The target is a bacterial GTP pyrophosphokinase.

Target sequence: MSTLERAIAIAAQAHEGQFDKGGSPYILHPLKVMMRVSTLEERMAAVLHDVVEDTPVTLDELREQGFSQAVLAAIDALTKREGEDYPLFVERAGRDPIARVVKLADLAENSDLARLHNPTEKDFQRLEKYRNAIAYLTDLHPPL

Starting minibinder: MRRRFKLRNLEDAIAYLEDLLEEYEEYLASPSPDGPAIRARYREERADLREFLAMFRELDRRRRAAQ

Here is the predicted structure of the unmutated complex.
Amino acid sequence: MSTLERAIAIAAQAHEGQFDKGGSPYILHPLKVMMRVSTLEERMAAVLHDVVEDTPVTLDELREQGFSQAVLAAIDALTKREGEDYPLFVERAGRDPIARVVKLADLAENSDLARLHNPTEKDFQRLEKYRNAIAYLTDLHPPL
Amino acid sequence: MRRRFKLRNLEDAIAYLEDLLEEYEEYLASPSPDGPAIRARYREERADLREFLAMFRELDRRRRAAQ
């Protein structure tokens, strides 16, 4: 059974040398998403959520590291497939209870306007897309 | 699968974040052509790096104490 420490080390190694569109080291994003969630499995999935999508690391390699089926299923649900329609991807992520929580945290982090420097029309289009995804995922599991 | 992901440990992750923090400190210690919004982002990310390092050092201390 793997640990949160192991997940952090893997993510840091896998994202080393990668940068976001603003020029920040990419590793800061999954760490911030991890800080927005609370359970151990949510944090492991959060810190690893872009590893399969954005690096050569595979889901099978993560399985070999001893992450639970719940964590692996969440990472899979959080990994957009080639050609997948974005609303359908959001729906798929929302069906996994860990992935839903992580996706909401990811969207919240990506929607932080204070992080955007010199935003473009494409940036505002992405923010609208994110707002729609947040609304969908929130309505899927509304508060009592 | 022949390709193997060489796993580093938490100590290597700490060292990586420490190097990043040093780069942020050097950037913020000097005037920058990027302007105040970008510098404000660097200050925020420096605070994030400090928080992450504090957490990672605590995790590492617990791991060492358990050995």

Every structure and outcome here is computed by prediction, and none is measured.

Round 1 makes the binder replacements R8E+N9W+R41W. In a loop, R8 grazes target A9 and Q13 and N9 grazes target A9, while R41 in helix 2 rests on target H117. Would you agree that this variant should bind better than its parent, the best design so far? Disagree; it is predicted to bind far worse. No reliable bound arrangement emerges, so the contacts cannot say which replacement is responsible.

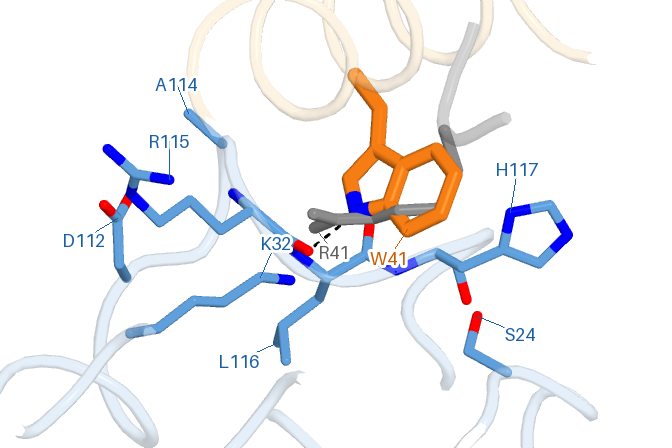
R41W, with the old side chain gray, the new one orange, and target residues including S24, D112 and H117 blue. Each close-up shows one of several predicted models, with close polar atoms joined by dashes; only those that persist from model to model count as bonds in the text.

Binder E44, in helix 2, has no lasting target contact. In which direction does E44V push predicted binding? Downward. Valine makes no lasting contact either, so the interface offers no explanation. Perhaps its branched side chain suits the helix less well.

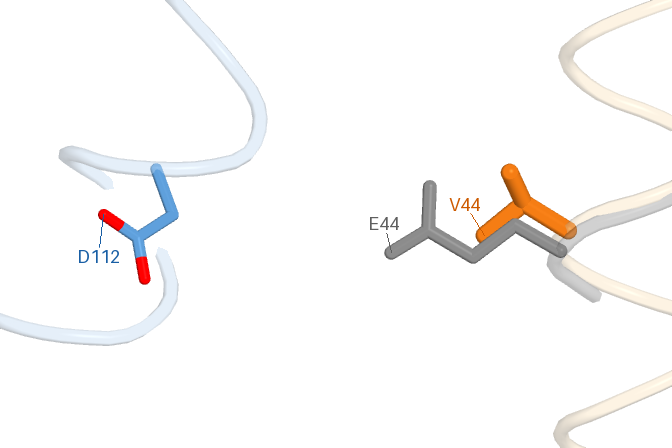
E44V beside target D112.

Near the end of helix 2, binder L59 just brushes target E5 and I8. What does L59N do to the interaction? It greatly loosens the modelled interaction, leaving no trustworthy placement of the binder. Leucine may support the binder's fold or shelter the interface edge in a way polar asparagine cannot.

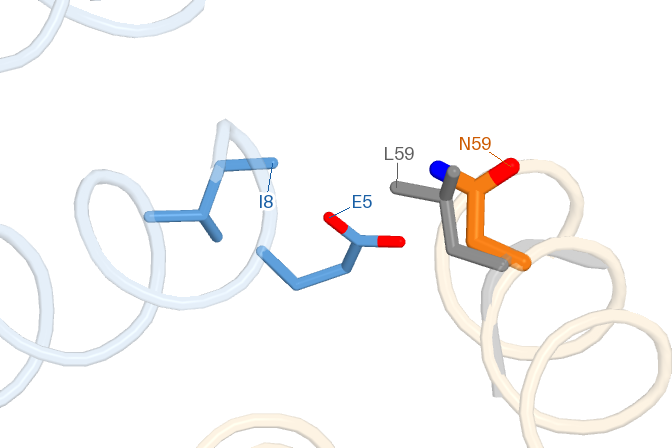
L59N laid onto the parent's pose, with target E5 and I8.

In the binder's opening loop, F5 lies against target Q13. Does the F5L variant still hold on as well? Yes, and far better by prediction, so it becomes the parent. L5 has no persistent target contact, but binder L10 now reaches target I8. The smaller side chain may let the neighbouring stretch settle differently.

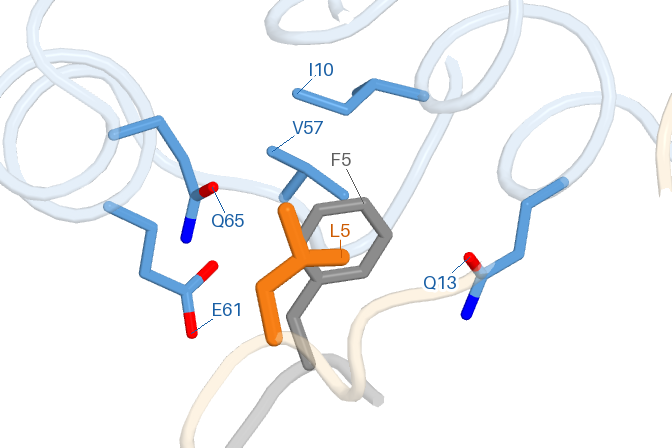
F5L with target I10, Q13, V57, E61 and Q65.

Binder G35 sits between the helices, clear of the target. Suppose someone claims that G35S binds better: do you agree? Disagree; predicted binding is about equal, and the parent stays. Serine does not engage the target either, which probably explains the tie.

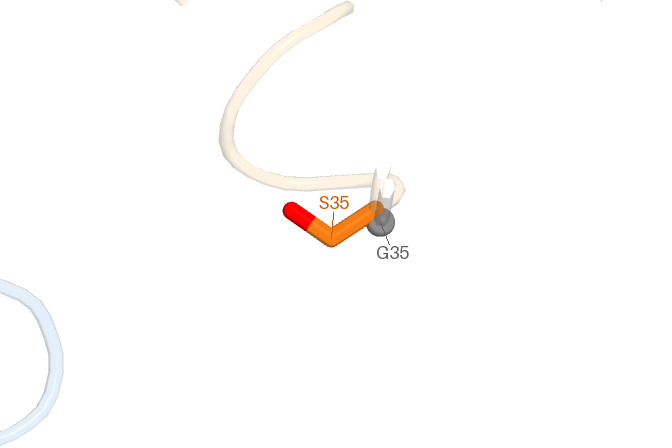
G35S, with no target residue near enough to draw.

Binder M55, in helix 2, nestles against target M34 and M35. Which way does M55F move binding? Hardly anywhere in the prediction, so M55 stays. Phenylalanine keeps both partners and adds target L4, which binder L59 now meets too. This greasy patch seems to accept either side chain without rewarding the extra contact.

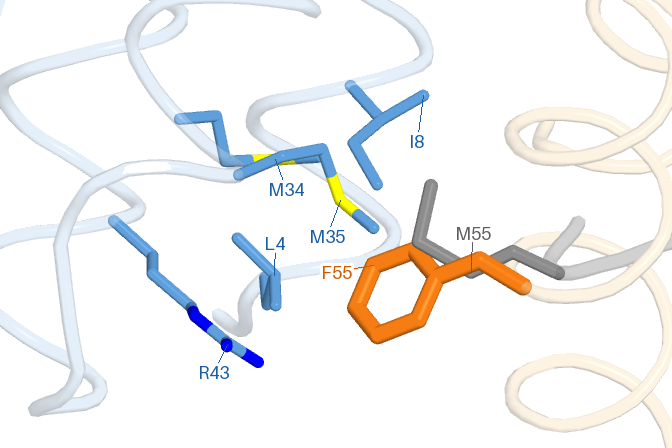
M55F among target L4, I8, M34, M35 and R43.

Early in helix 2, binder A37 touches target H117. What does A37H do to the interaction? Nothing notable; the computed interaction holds, and the parent is unchanged. Histidine still touches target H117, while binder Y24 loses target P25. Neither change appears to count for much.

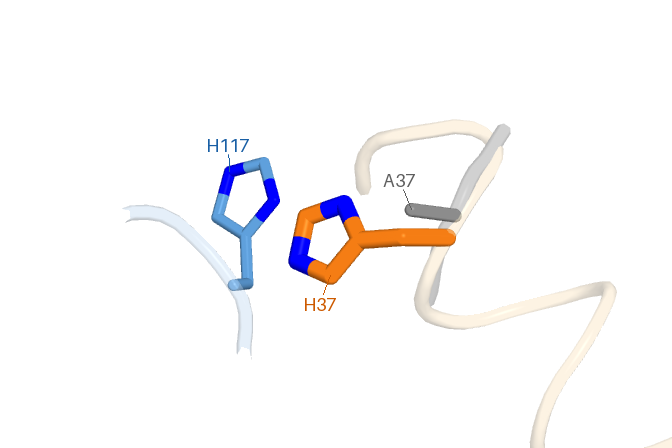
A37H beside target H117.

Round 8 combines L5Y+L7I+G35S, all in binder loops. L5 and G35 have no regular partners, and L7 leans on target Q65. Does this variant hold on as well as the parent? Yes, it is predicted to hold on better, and all three replacements carry forward.

Y5 and I7 both form backbone hydrogen bonds with target Q13. Y5 also lies against target E16, and I7 fits against target A9, A12 and Q13. Elsewhere, binder R41 gains a salt bridge to target D20, binder E51 meets target M35, and binder L59 meets target L4. Binder L10, Y16 and Y24 lose target I8, I27 and P25, respectively. Since G35S alone changes little, the benefit probably comes from fastening the opening loop along the target helix, though the shares of Y5 and I7 cannot be separated.

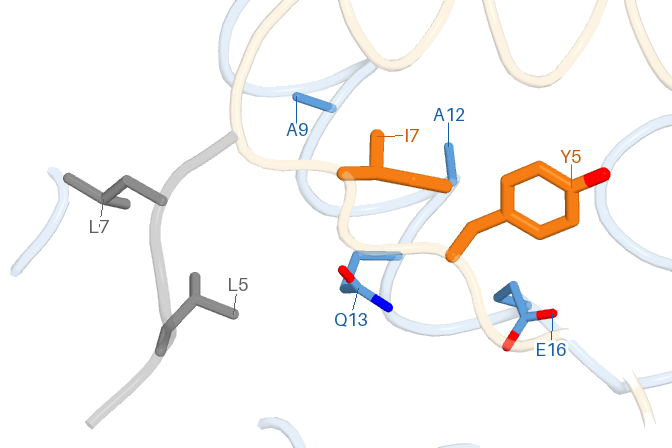
L5Y+L7I, with the old binder laid onto the new pose beside target A9, A12, Q13 and E16.

Now take L20W+E51N+F56W. Binder L20, in helix 1, rests on target P25; in helix 2, E51 meets target M35 and F56 covers target I8 and L31. Would you accept the claim that this variant binds better? Disagree; it is expected to bind far worse. W20 adds target F19 and N51 keeps target M35, but W56 trades target L31 for E5. Among other shifts, binder Y5 loses its backbone bond to target Q13, and binder E45 leaves target L28. The bulky rings may disturb the fit, but no single replacement can be blamed.

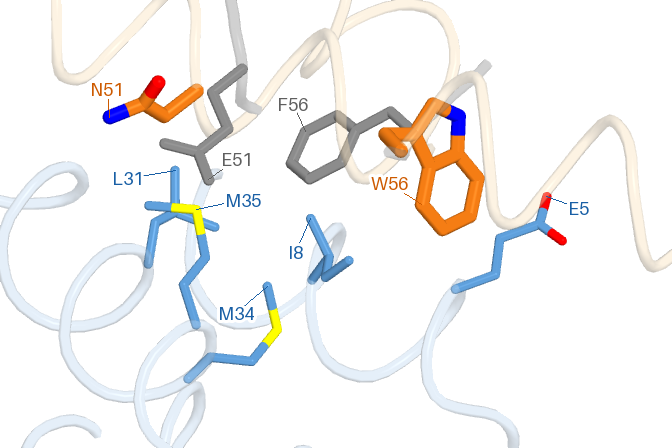
E51N+F56W with target E5, I8, L31, M34 and M35.

R41N+E45R+L59P alters binder helix 2. R41 pairs with target D20, both R41 and E45 hydrogen-bond to target S24, E45 touches target L28, and L59 touches target L4. Where does predicted binding go? Steeply downward, with no dependable bound arrangement. Losing the salt bridge, reversing a charge and putting proline into a helix could each contribute.

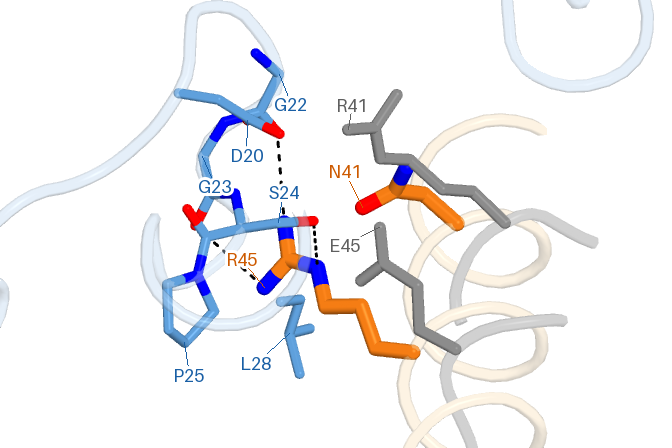
R41N+E45R with target residues including D20, S24 and L28.

Binder E45 hydrogen-bonds to target S24 and lies against target L28. What does E45W alone do to the interaction? It loosens it severely in the prediction, and the binder finds no convincing position. Tryptophan cannot accept a hydrogen bond as glutamate does, and is probably too large for this spot.

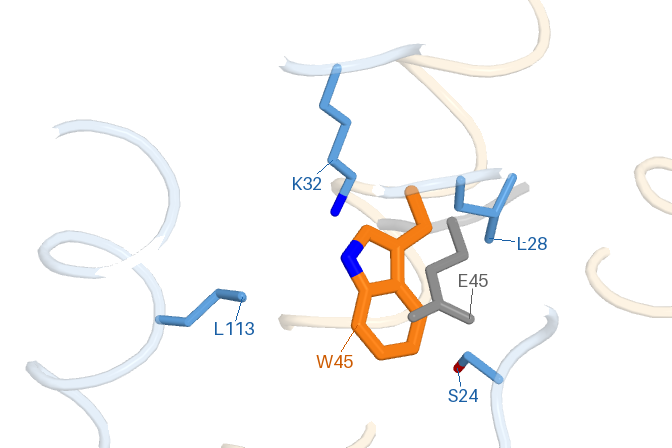
E45W with target S24, L28, K32 and L113.

In the current parent, binder A37 only skims target H117. Does the A37T variant hold on as well? Yes, about as well by computation, and A37 stays. Threonine has no stable target contact, while binder R41 adds a hydrogen bond to the backbone of target G22. Together with A37H, this suggests a tolerant edge position.

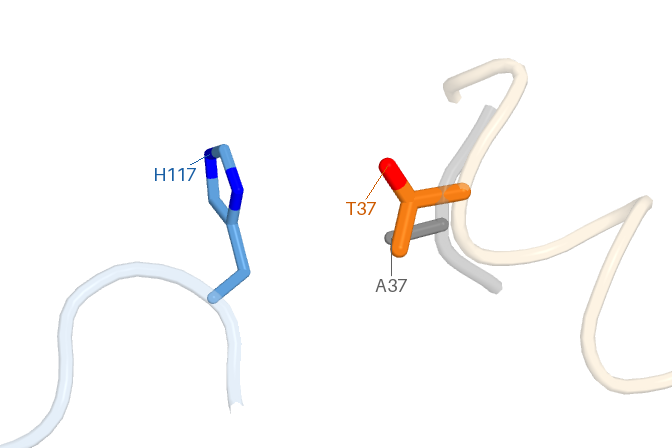
A37T near target H117.

Consider R4N+F56Q+L59N. Binder R4, in the opening loop, grazes target E16, while binder F56 covers target I8 and L31 and binder L59 meets target L4. Is it fair to call this variant the better binder? No; it is predicted to be far worse. N4 and N59 have no lasting partners, and Q56 scarcely reaches target I8. Binder L10 and F52 pick up target I8, and binder L17 picks up target L31. However, binder Y5, R41 and F52 lose target E16, D20 and L28, respectively. Polar amides likely serve this hydrophobic patch poorly, which agrees with L59N alone.

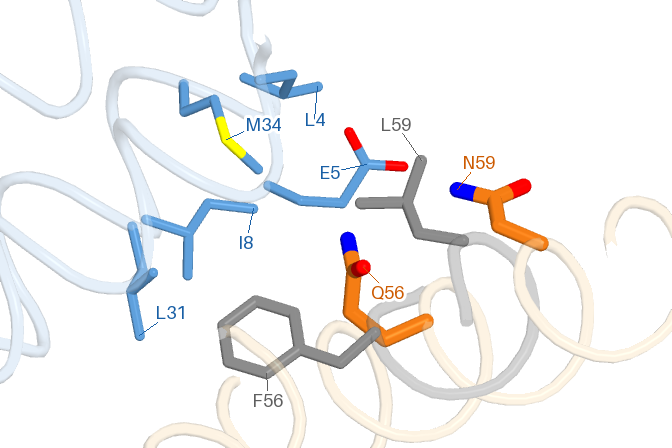
F56Q+L59N with target L4, E5, I8, L31 and M34.

Binder R8, in the opening loop, makes a backbone hydrogen bond with target R6. In which direction does R8K push binding? Nowhere much; predicted binding stays put, as does the parent. Lysine keeps the bond and the positive charge, which may be why little changes, and binder R41 gains a hydrogen bond to the backbone of target G22.

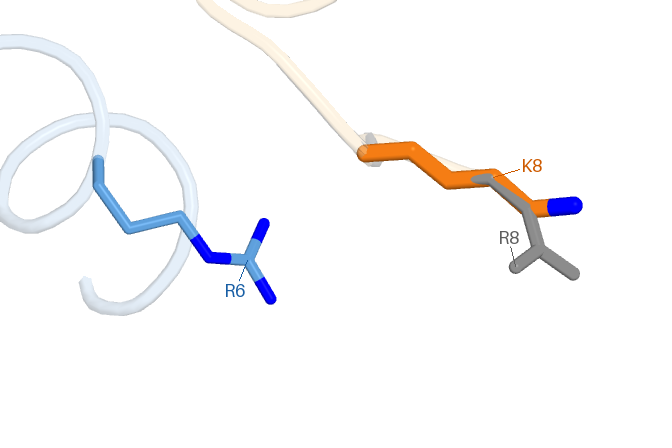
R8K beside target R6.

R8Y puts an aromatic ring on that same binder residue, the partner of target R6. What happens to the interaction? Nothing notable in the prediction, and R8 remains. Tyrosine gives up the bond and only brushes target A9, so that bond seems dispensable.

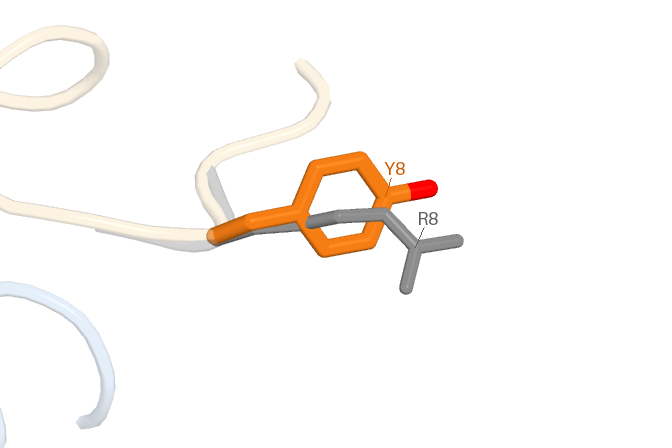
R8Y, with no target residue close enough to show.

Binder R2, near the start of the chain, has no settled target contact. Does the R2L variant hold on as well as before? Yes, about as well as modelled, and the parent stands. Binder M55 regains target M35, but L2 itself stays free of the target, which probably explains the indifference.

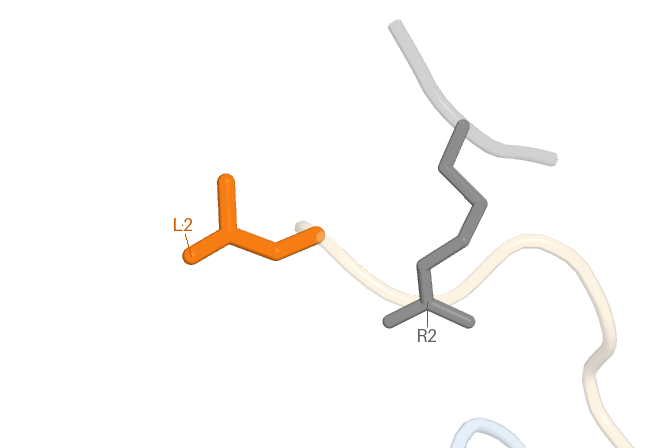
R2L, with the old binder laid onto the new pose and no target residue near enough to draw.

The best design overall is the round 8 variant. It differs from the start by F5Y+L7I+G35S and is predicted to bind far better.

Its sequence: MRRRYKIRNLEDAIAYLEDLLEEYEEYLASPSPDSPAIRARYREERADLREFLAMFRELDRRRRAAQ

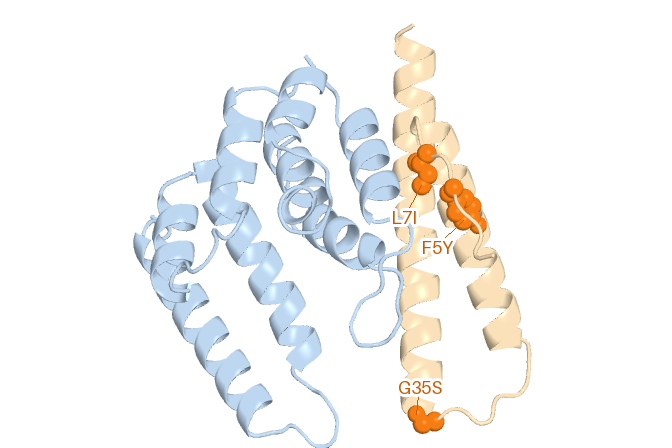
The whole final complex, with the target pale blue, the binder pale orange, and side chains that differ from the start as orange spheres.

So what does this target want from a binder? The predictions favor a hydrophobic face on helix 2, where binder L49, F52, M55, F56 and L59 cover target L4, I8, L28, L31, M34 and M35. Position 55 takes methionine or phenylalanine about equally. Beside that face they favor matched polar partners: binder R41 with target D20 and S24, binder E45 with target S24, and binder D48 with target K32. In the opening loop, they favor binder Y5 and I7 together, with backbone bonds to target Q13. Binder L10, Y16 and L20 add packing from helix 1. The case for positions 10, 16, 48, 49 and 52 rests on contacts alone.

What should be avoided? The predictions go against tryptophan at binder position 45, asparagine at 59 and valine at 44. They also go against combinations that replace R41 or put tryptophan or glutamine at 56. Single replacements at 2, 8, 35 and 37 change little. Light contact is no guarantee of freedom, though: E44 and L59 hardly engage the target in the starting design, yet replacing either one as tried here lowers predicted binding.